Interviewer: What surface does this minibinder cover on its target, a DUF5675 domain-containing protein?

The target sequence is: MELTLKRIARRDNYTIGRLEADGEYVCDTLEPTWRDIGRGRPGRKVPGRTAIPEGRYPVVITYSPRFKKWLPLLLHVPMFEGIRIHAGNTAEDTAGCILVGENLKPGMVLNSNAWVHRLKQKIVAAKERGEGVWISIDNG

The starting binder, of 68 residues, is: DDDDEDEEMFEFFKRLKRRNAARAGASPEFLERLMRAMMNGEKVSEEEERLYREAMARAQLPPHEYNQ

Here is the predicted structure of the unmutated complex.
Amino acid sequence: MELTLKRIARRDNYTIGRLEADGEYVCDTLEPTWRDIGRGRPGRKVPGRTAIPEGRYPVVITYSPRFKKWLPLLLHVPMFEGIRIHAGNTAEDTAGCILVGENLKPGMVLNSNAWVHRLKQKIVAAKERGEGVWISIDNG
Amino acid sequence: DDDDEDEEMFEFFKRLKRRNAARAGASPEFLERLMRAMMNGEKVSEEEERLYREAMARAQLPPHEYNQ
């Protein structure tokens, strides 16, 4: 299963994107400020306030003692550790993780818990079929 | 609710471990005990949590994708 996160709005304090699974729209995303921090790029990571670099990352589900939930985890993200997809409403609810939901208000995603649950079900179904799960992050 | 989802996820990972035990790099019994401890709120060391995450990652990727 190929997840695609296409960043469609980059603001001073947050980044809005659209999430697709195998070419089908799933929900919207919210991340911290986008900075041009990839290899050879001029930007600088601000710890806890920077969106992850573009790239293609494996996705697994593990139990998080911090969140007391089974959550998606992105592997091999340069300069970052522990990047998950989890529930939250604003950029202040993330230090680099990807929030999911409905971008019906500026700088927010709504109904986030329900969309995390639905996304986890899609990921589990793919892994039950023996498929790998990947997310591609695209700056638009 | 959350308890039902946690049990479904735990059972899913038990099935996944059986299919991919050799790739996990740790015994299925050890990984199960560690998962149960974390889900029950027992404190685990940072090293144990890291080993768990690495083993679960290895168990969830098809072999050809992991070593690409």

Designer: The surface spans several strands, their neighbouring loops and one face of a helix, mixing aromatic and aliphatic side chains with charged ones. All structures and binding effects here are computed predictions, with no measurements behind them. Each round is compared with the baseline, the best design so far.

Interviewer: What happens with the binder mutations D6G and M38F?

Designer: They rank lower, so the start remains the baseline. Neither design has a reliable placement on the target, so contacts offer no explanation. Glycine might loosen the first helix, or phenylalanine might fit poorly on the second.

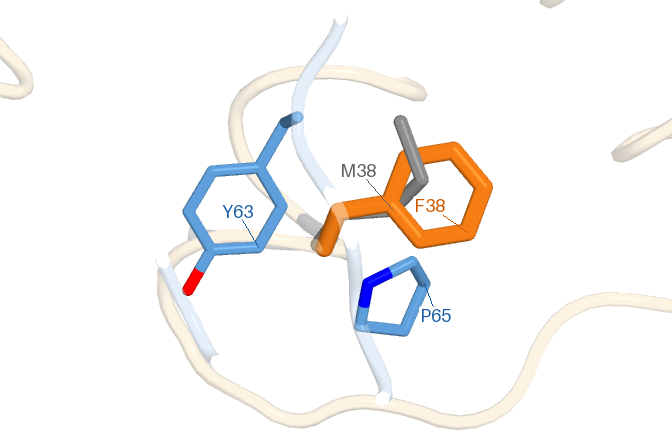
M38F near target Y63 and P65, with the old side chain gray, the new one orange and target residues blue. Throughout, dashed lines are the polar contacts of just the one model drawn; a bond that most other predictions lack is treated as absent in the text.

Interviewer: How about M9W with R15N?

Designer: The ranking hardly moves. The first helix gains a bulky ring and loses a positive charge, but where the binder sits is still uncertain. Neither mutation is kept.

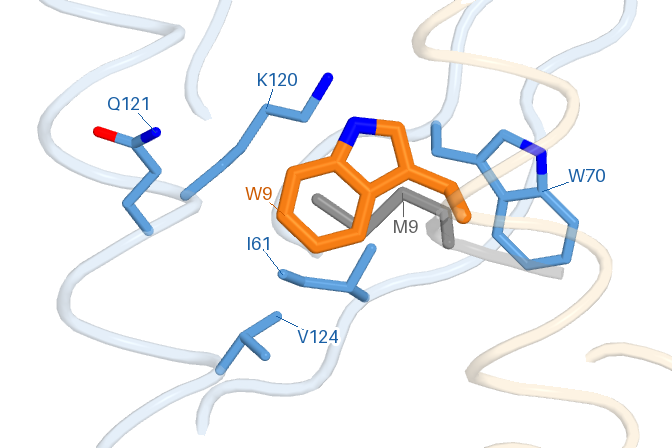
M9W with target I61, W70, K120, Q121 and V124.

Interviewer: And E49S with L61R?

Designer: That pair comes out level and is left behind. It removes an acid from the third helix and puts a base in the following loop, again without a trustworthy placement.

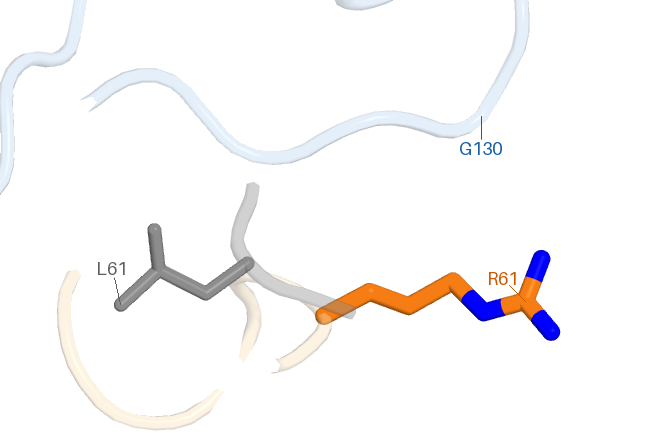
L61R near target G130, with the old binder laid onto the new pose.

Interviewer: What does D6N do?

Designer: It comes out ahead in the prediction and becomes the baseline. The binder now has a credible placement: N6, in the first helix, hydrogen-bonds to the backbone of target K68 and rests against target W70, to which its own backbone also bonds. Asparagine's side chain can donate a hydrogen bond, unlike charged aspartate, which may explain the gain.

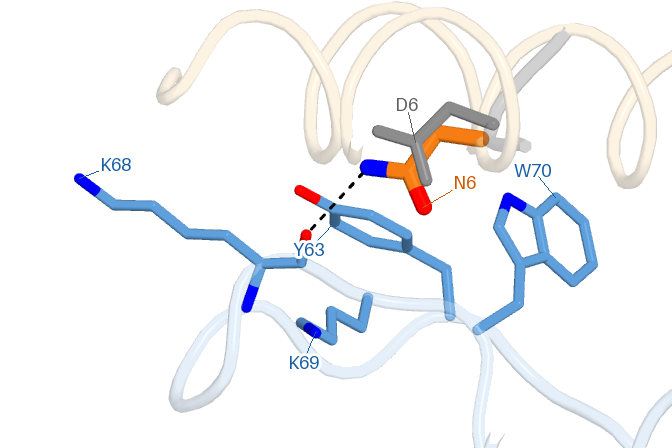
D6N among target Y63, K68, K69 and W70.

Interviewer: What about P62K?

Designer: It ranks about the same and is not kept. The loop proline lies against target G132, whereas lysine only grazes target G130. That proline contact seems to contribute little.

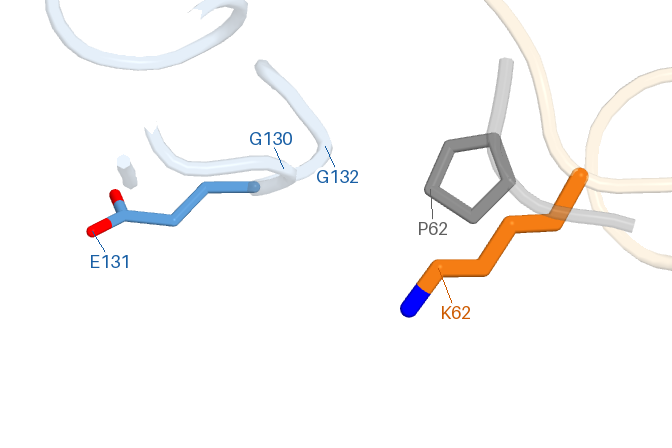
P62K beside target G130, E131 and G132.

Interviewer: How does E5Q fare?

Designer: It ties with the baseline, so E5 stays. This first-helix glutamate hydrogen-bonds to target H117 and forms a salt bridge with target K120, while glutamine simply leans on H117. Water competes for such polar partners, perhaps making those bonds cheap to lose.

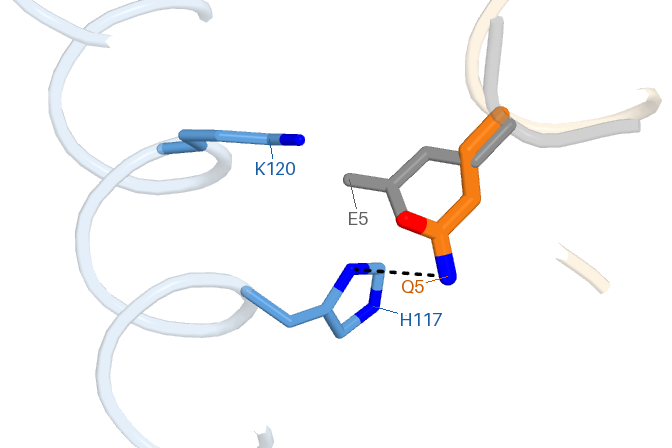
E5Q with target H117 and K120.

Interviewer: What comes of M9L together with K17L?

Designer: The design ranks far higher, and both first-helix mutations are carried forward. Binder M9 touches target I61, W70 and V124, whereas L9 touches only W70, and binder M56 loses its contact with that ring. Position 17 has no lasting target contact either way. The contacts don't explain the gain. Leucine might stabilize the binder's helix, but neither mutation can take the credit alone.

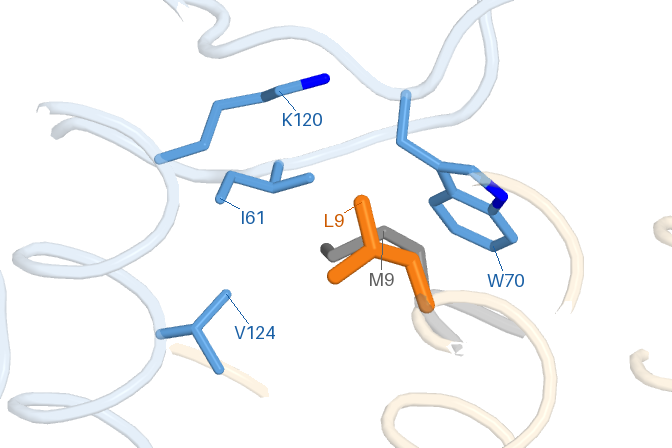
M9L with target I61, W70, K120 and V124.

Interviewer: And F10W?

Designer: It comes out behind, so F10 stays. Both rings reach from the first helix to target W70, but the distant hydrogen bond from binder E65 to the backbone of target G132 disappears. The larger ring may shift how the binder sits.

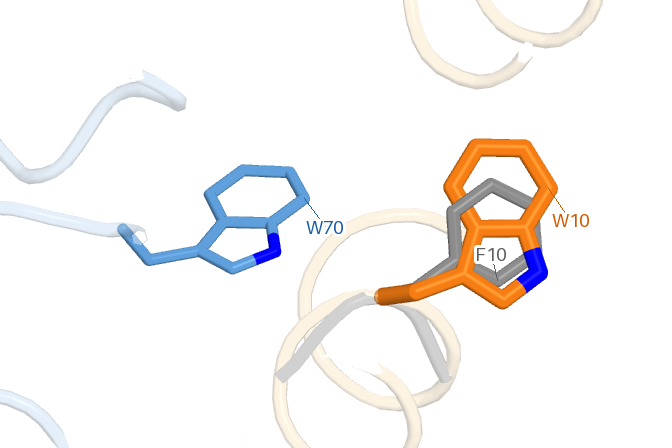
F10W beside target W70.

Interviewer: What about F12S with F13L?

Designer: There is no real change in rank, and neither is kept. Binder F12 lies against target V124, K127 and E128, while serine just brushes V124 and E128. L13 preserves the contacts of F13 with target I61 and W70. Nearby, binder E5 and L9 settle against target H117 and K120 respectively, and binder R15 forms a salt bridge with target E128, though binder M38 leaves target P65. Gains may offset losses.

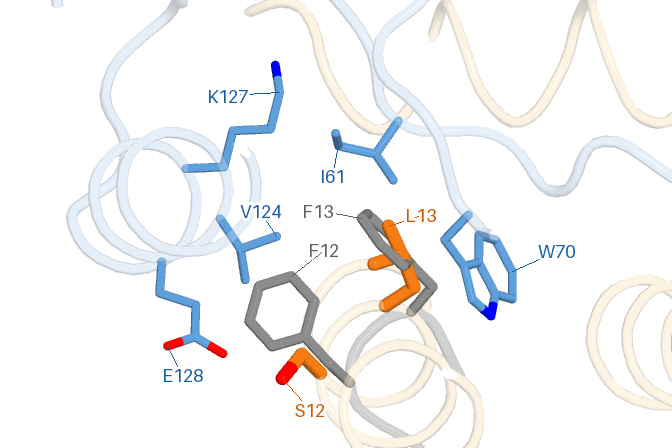
F12S and F13L with target I61, W70, V124, K127 and E128.

Interviewer: How do M56F and E65Q do?

Designer: Together they rank lower and are dropped. Position 56, in the third helix, touches target T62 either way. In the fourth helix, Q65 stays against target W134 but lacks glutamate's hydrogen bond to the backbone of target G132. Either that loss or the added bulk at 56 could be responsible.

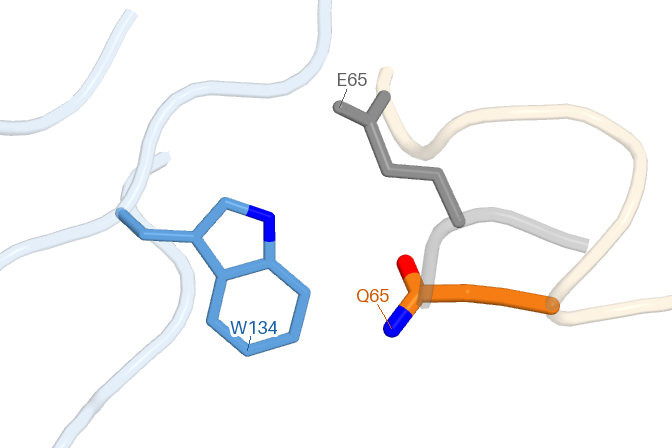
E65Q near target W134, with the old binder laid onto the new pose.

Interviewer: And N20H with R53I?

Designer: This pair comes out ahead, and both join the baseline. In the third helix, R53 only skims target L73, whereas isoleucine nestles against target T62 and L73. A compact hydrophobic side chain plausibly suits that patch better than a long charged one. Position 20 makes no consistent target contact before or after, but its contribution can't be excluded. The bond from binder E65 to target G132 is lost here too, so it seems dispensable.

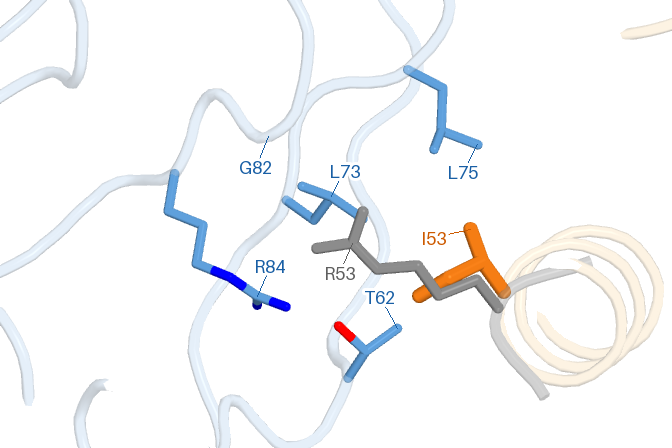
R53I with target T62, L73, L75, G82 and R84.

Interviewer: What does F10K do?

Designer: It ranks lower and is discarded. Lysine still reaches target W70, but a flexible charged chain probably covers that ring less well than phenylalanine does.

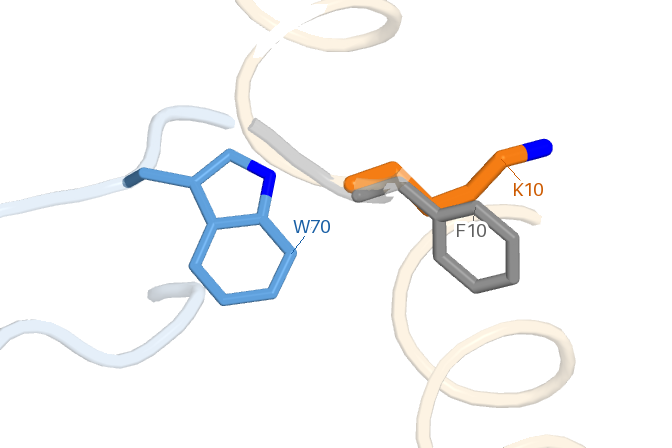
F10K beside target W70.

Interviewer: How about Q60I?

Designer: It comes out far behind in the prediction, so Q60 stays. From the end of the third helix, glutamine contacts target V60, I61 and K127, hydrogen-bonding to the backbone of I61 and, through its own backbone, to K127. Isoleucine retains only a nonpolar contact with K127. Binder I53 also loses target T62, although binder L61 gains target G132. The amide likely anchors the helix to the target strand, which a hydrocarbon side chain cannot do in the same way.

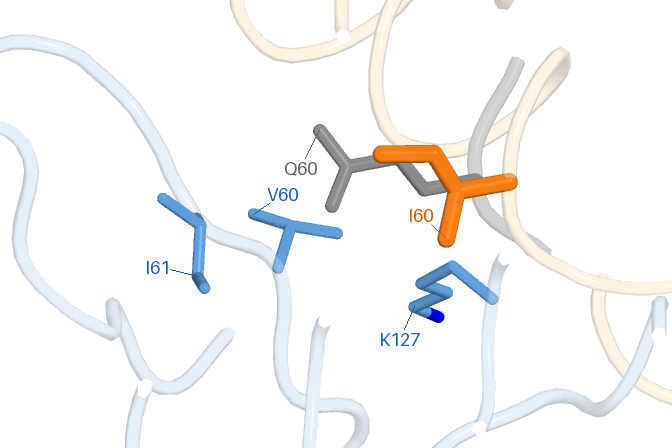
Q60I with target V60, I61 and K127.

Interviewer: What if F10K comes with M38Q?

Designer: The combination ranks lower, and the baseline stands. K10 still touches target W70. In the second helix, M38 covers target Y63 and P65, but glutamine reaches only P65. Binder Y52 also loses its contact with target T62 and its bond to the backbone of target Y63. Since F10K alone falls behind, the effect of M38Q is unclear.

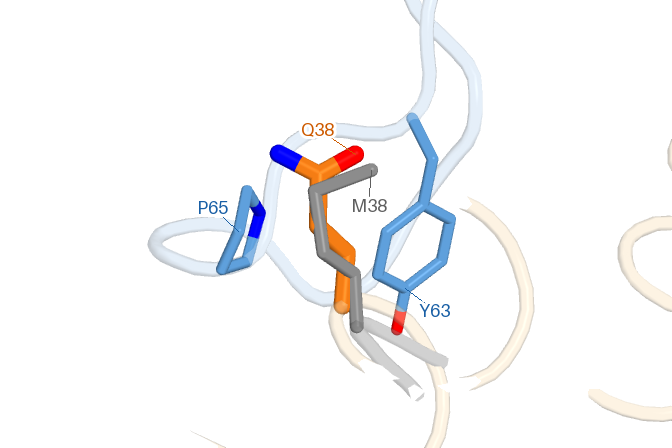
M38Q near target Y63 and P65.

Interviewer: And E8A with E49M?

Designer: They come out even with the baseline and aren't adopted. Neither glutamate holds a target contact, nor does A8. M49 reaches from the third helix to target P65, but that extra contact brings no evident benefit.

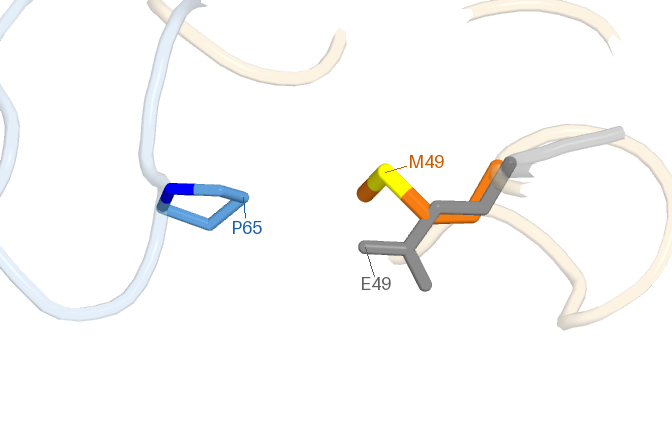
E49M beside target P65.

Interviewer: What happens with F10I and Y52H?

Designer: The rank is much the same, so neither is kept. I10 still meets target W70. H52 preserves tyrosine's hydrogen bond to the backbone of target Y63, and leans on target Y63 and W70 instead of T62. Binder M56 gains target W70, while binder N6 loses its backbone bond to it and binder P62 leaves target E131. Isoleucine seems tolerable at 10, at least in this pairing.

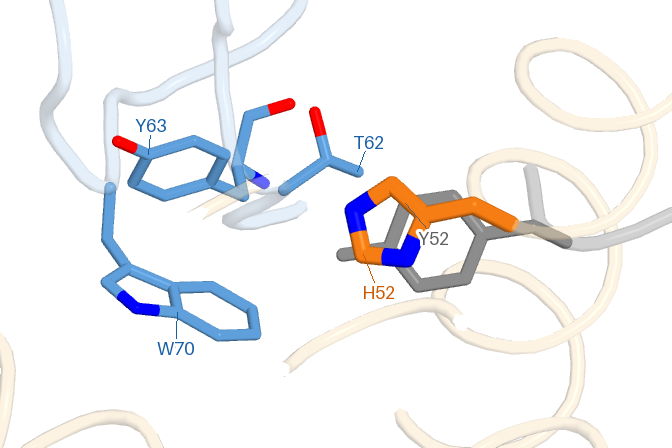
Y52H with target T62, Y63 and W70.

Interviewer: How does Y52L fare?

Designer: It ranks level, and Y52 stays. Leucine gives up both the contact with target T62 and the bond to target Y63. Binder M38 also loses target Y63, and binder I53 loses target T62 and L73. The contacts don't explain why this costs so little, which cautions against crediting I53 too firmly for the earlier gain.

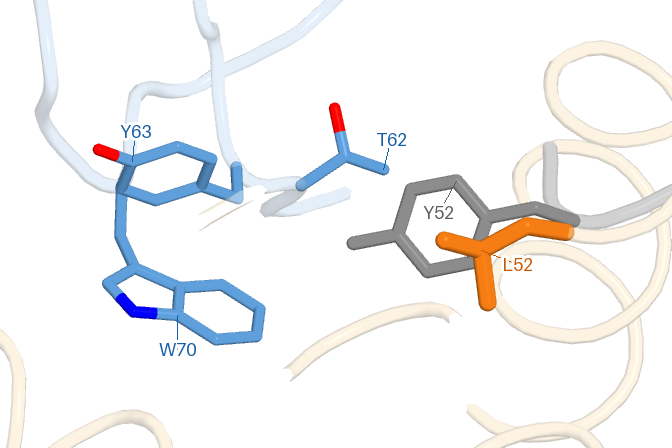
Y52L with target T62, Y63 and W70.

Interviewer: What about L9M, restoring the original residue?

Designer: It comes out about even, so L9 remains. Methionine keeps target W70 and adds target K120 and V124, to no clear effect. This hints that K17L mattered more in the earlier pair, although the baseline has changed since.

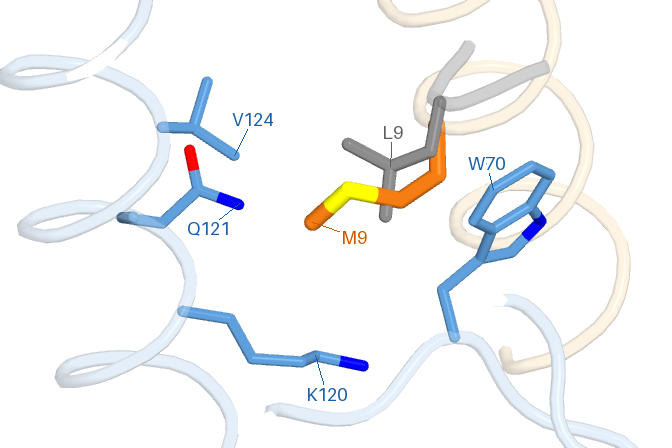
L9M with target W70, K120, Q121 and V124.

Interviewer: And Y52L with A55G?

Designer: They rank neither higher nor lower, and aren't kept. L52 again lacks tyrosine's contacts, and position 55, also in the third helix, has no stable target contact as either residue. Binder M56 gains target W70, while binder M38 loses target Y63 and binder I53 loses target T62. This stretch appears forgiving.

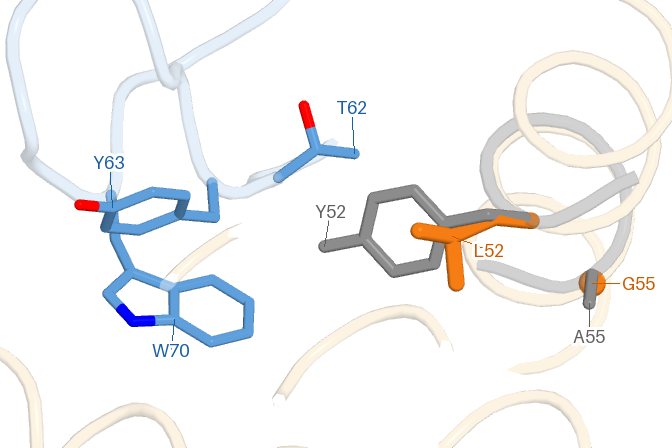
Y52L and A55G with target T62, Y63 and W70.

Interviewer: Which design is best overall?

Designer: The one carrying D6N, M9L, K17L, N20H and R53I. It ranks far higher than the start, and its interface is predicted with confidence.

Its sequence is: DDDDENEELFEFFKRLLRRHAARAGASPEFLERLMRAMMNGEKVSEEEERLYIEAMARAQLPPHEYNQ

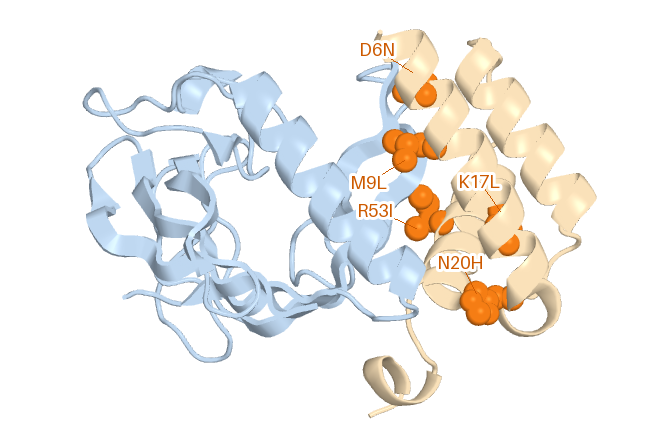
The whole final complex, with the target pale blue, the binder pale orange and side chains that differ from the start as orange spheres.

Interviewer: So what does this target want from a binder?

Designer: The predictions favor amides that hydrogen-bond to its strand backbone: binder N6 to target K68, and binder Q60 to target I61. Single mutations support both. They also favor hydrophobic side chains around target W70, supplied by binder L9, F10, F13, M35 and M39, with binder M38 over target Y63 and P65. Leucine and methionine serve about equally at binder position 9. Isoleucine at 53, facing target T62 and L73, and leucine at 17, off the interface, are favored only as members of paired mutations.

The binder's E5, F12, Y52 and P62 contacts appear more negotiable. The predictions argue against aspartate at 6, tryptophan or lysine at 10, the M56F and E65Q pair, and especially isoleucine in place of glutamine at 60.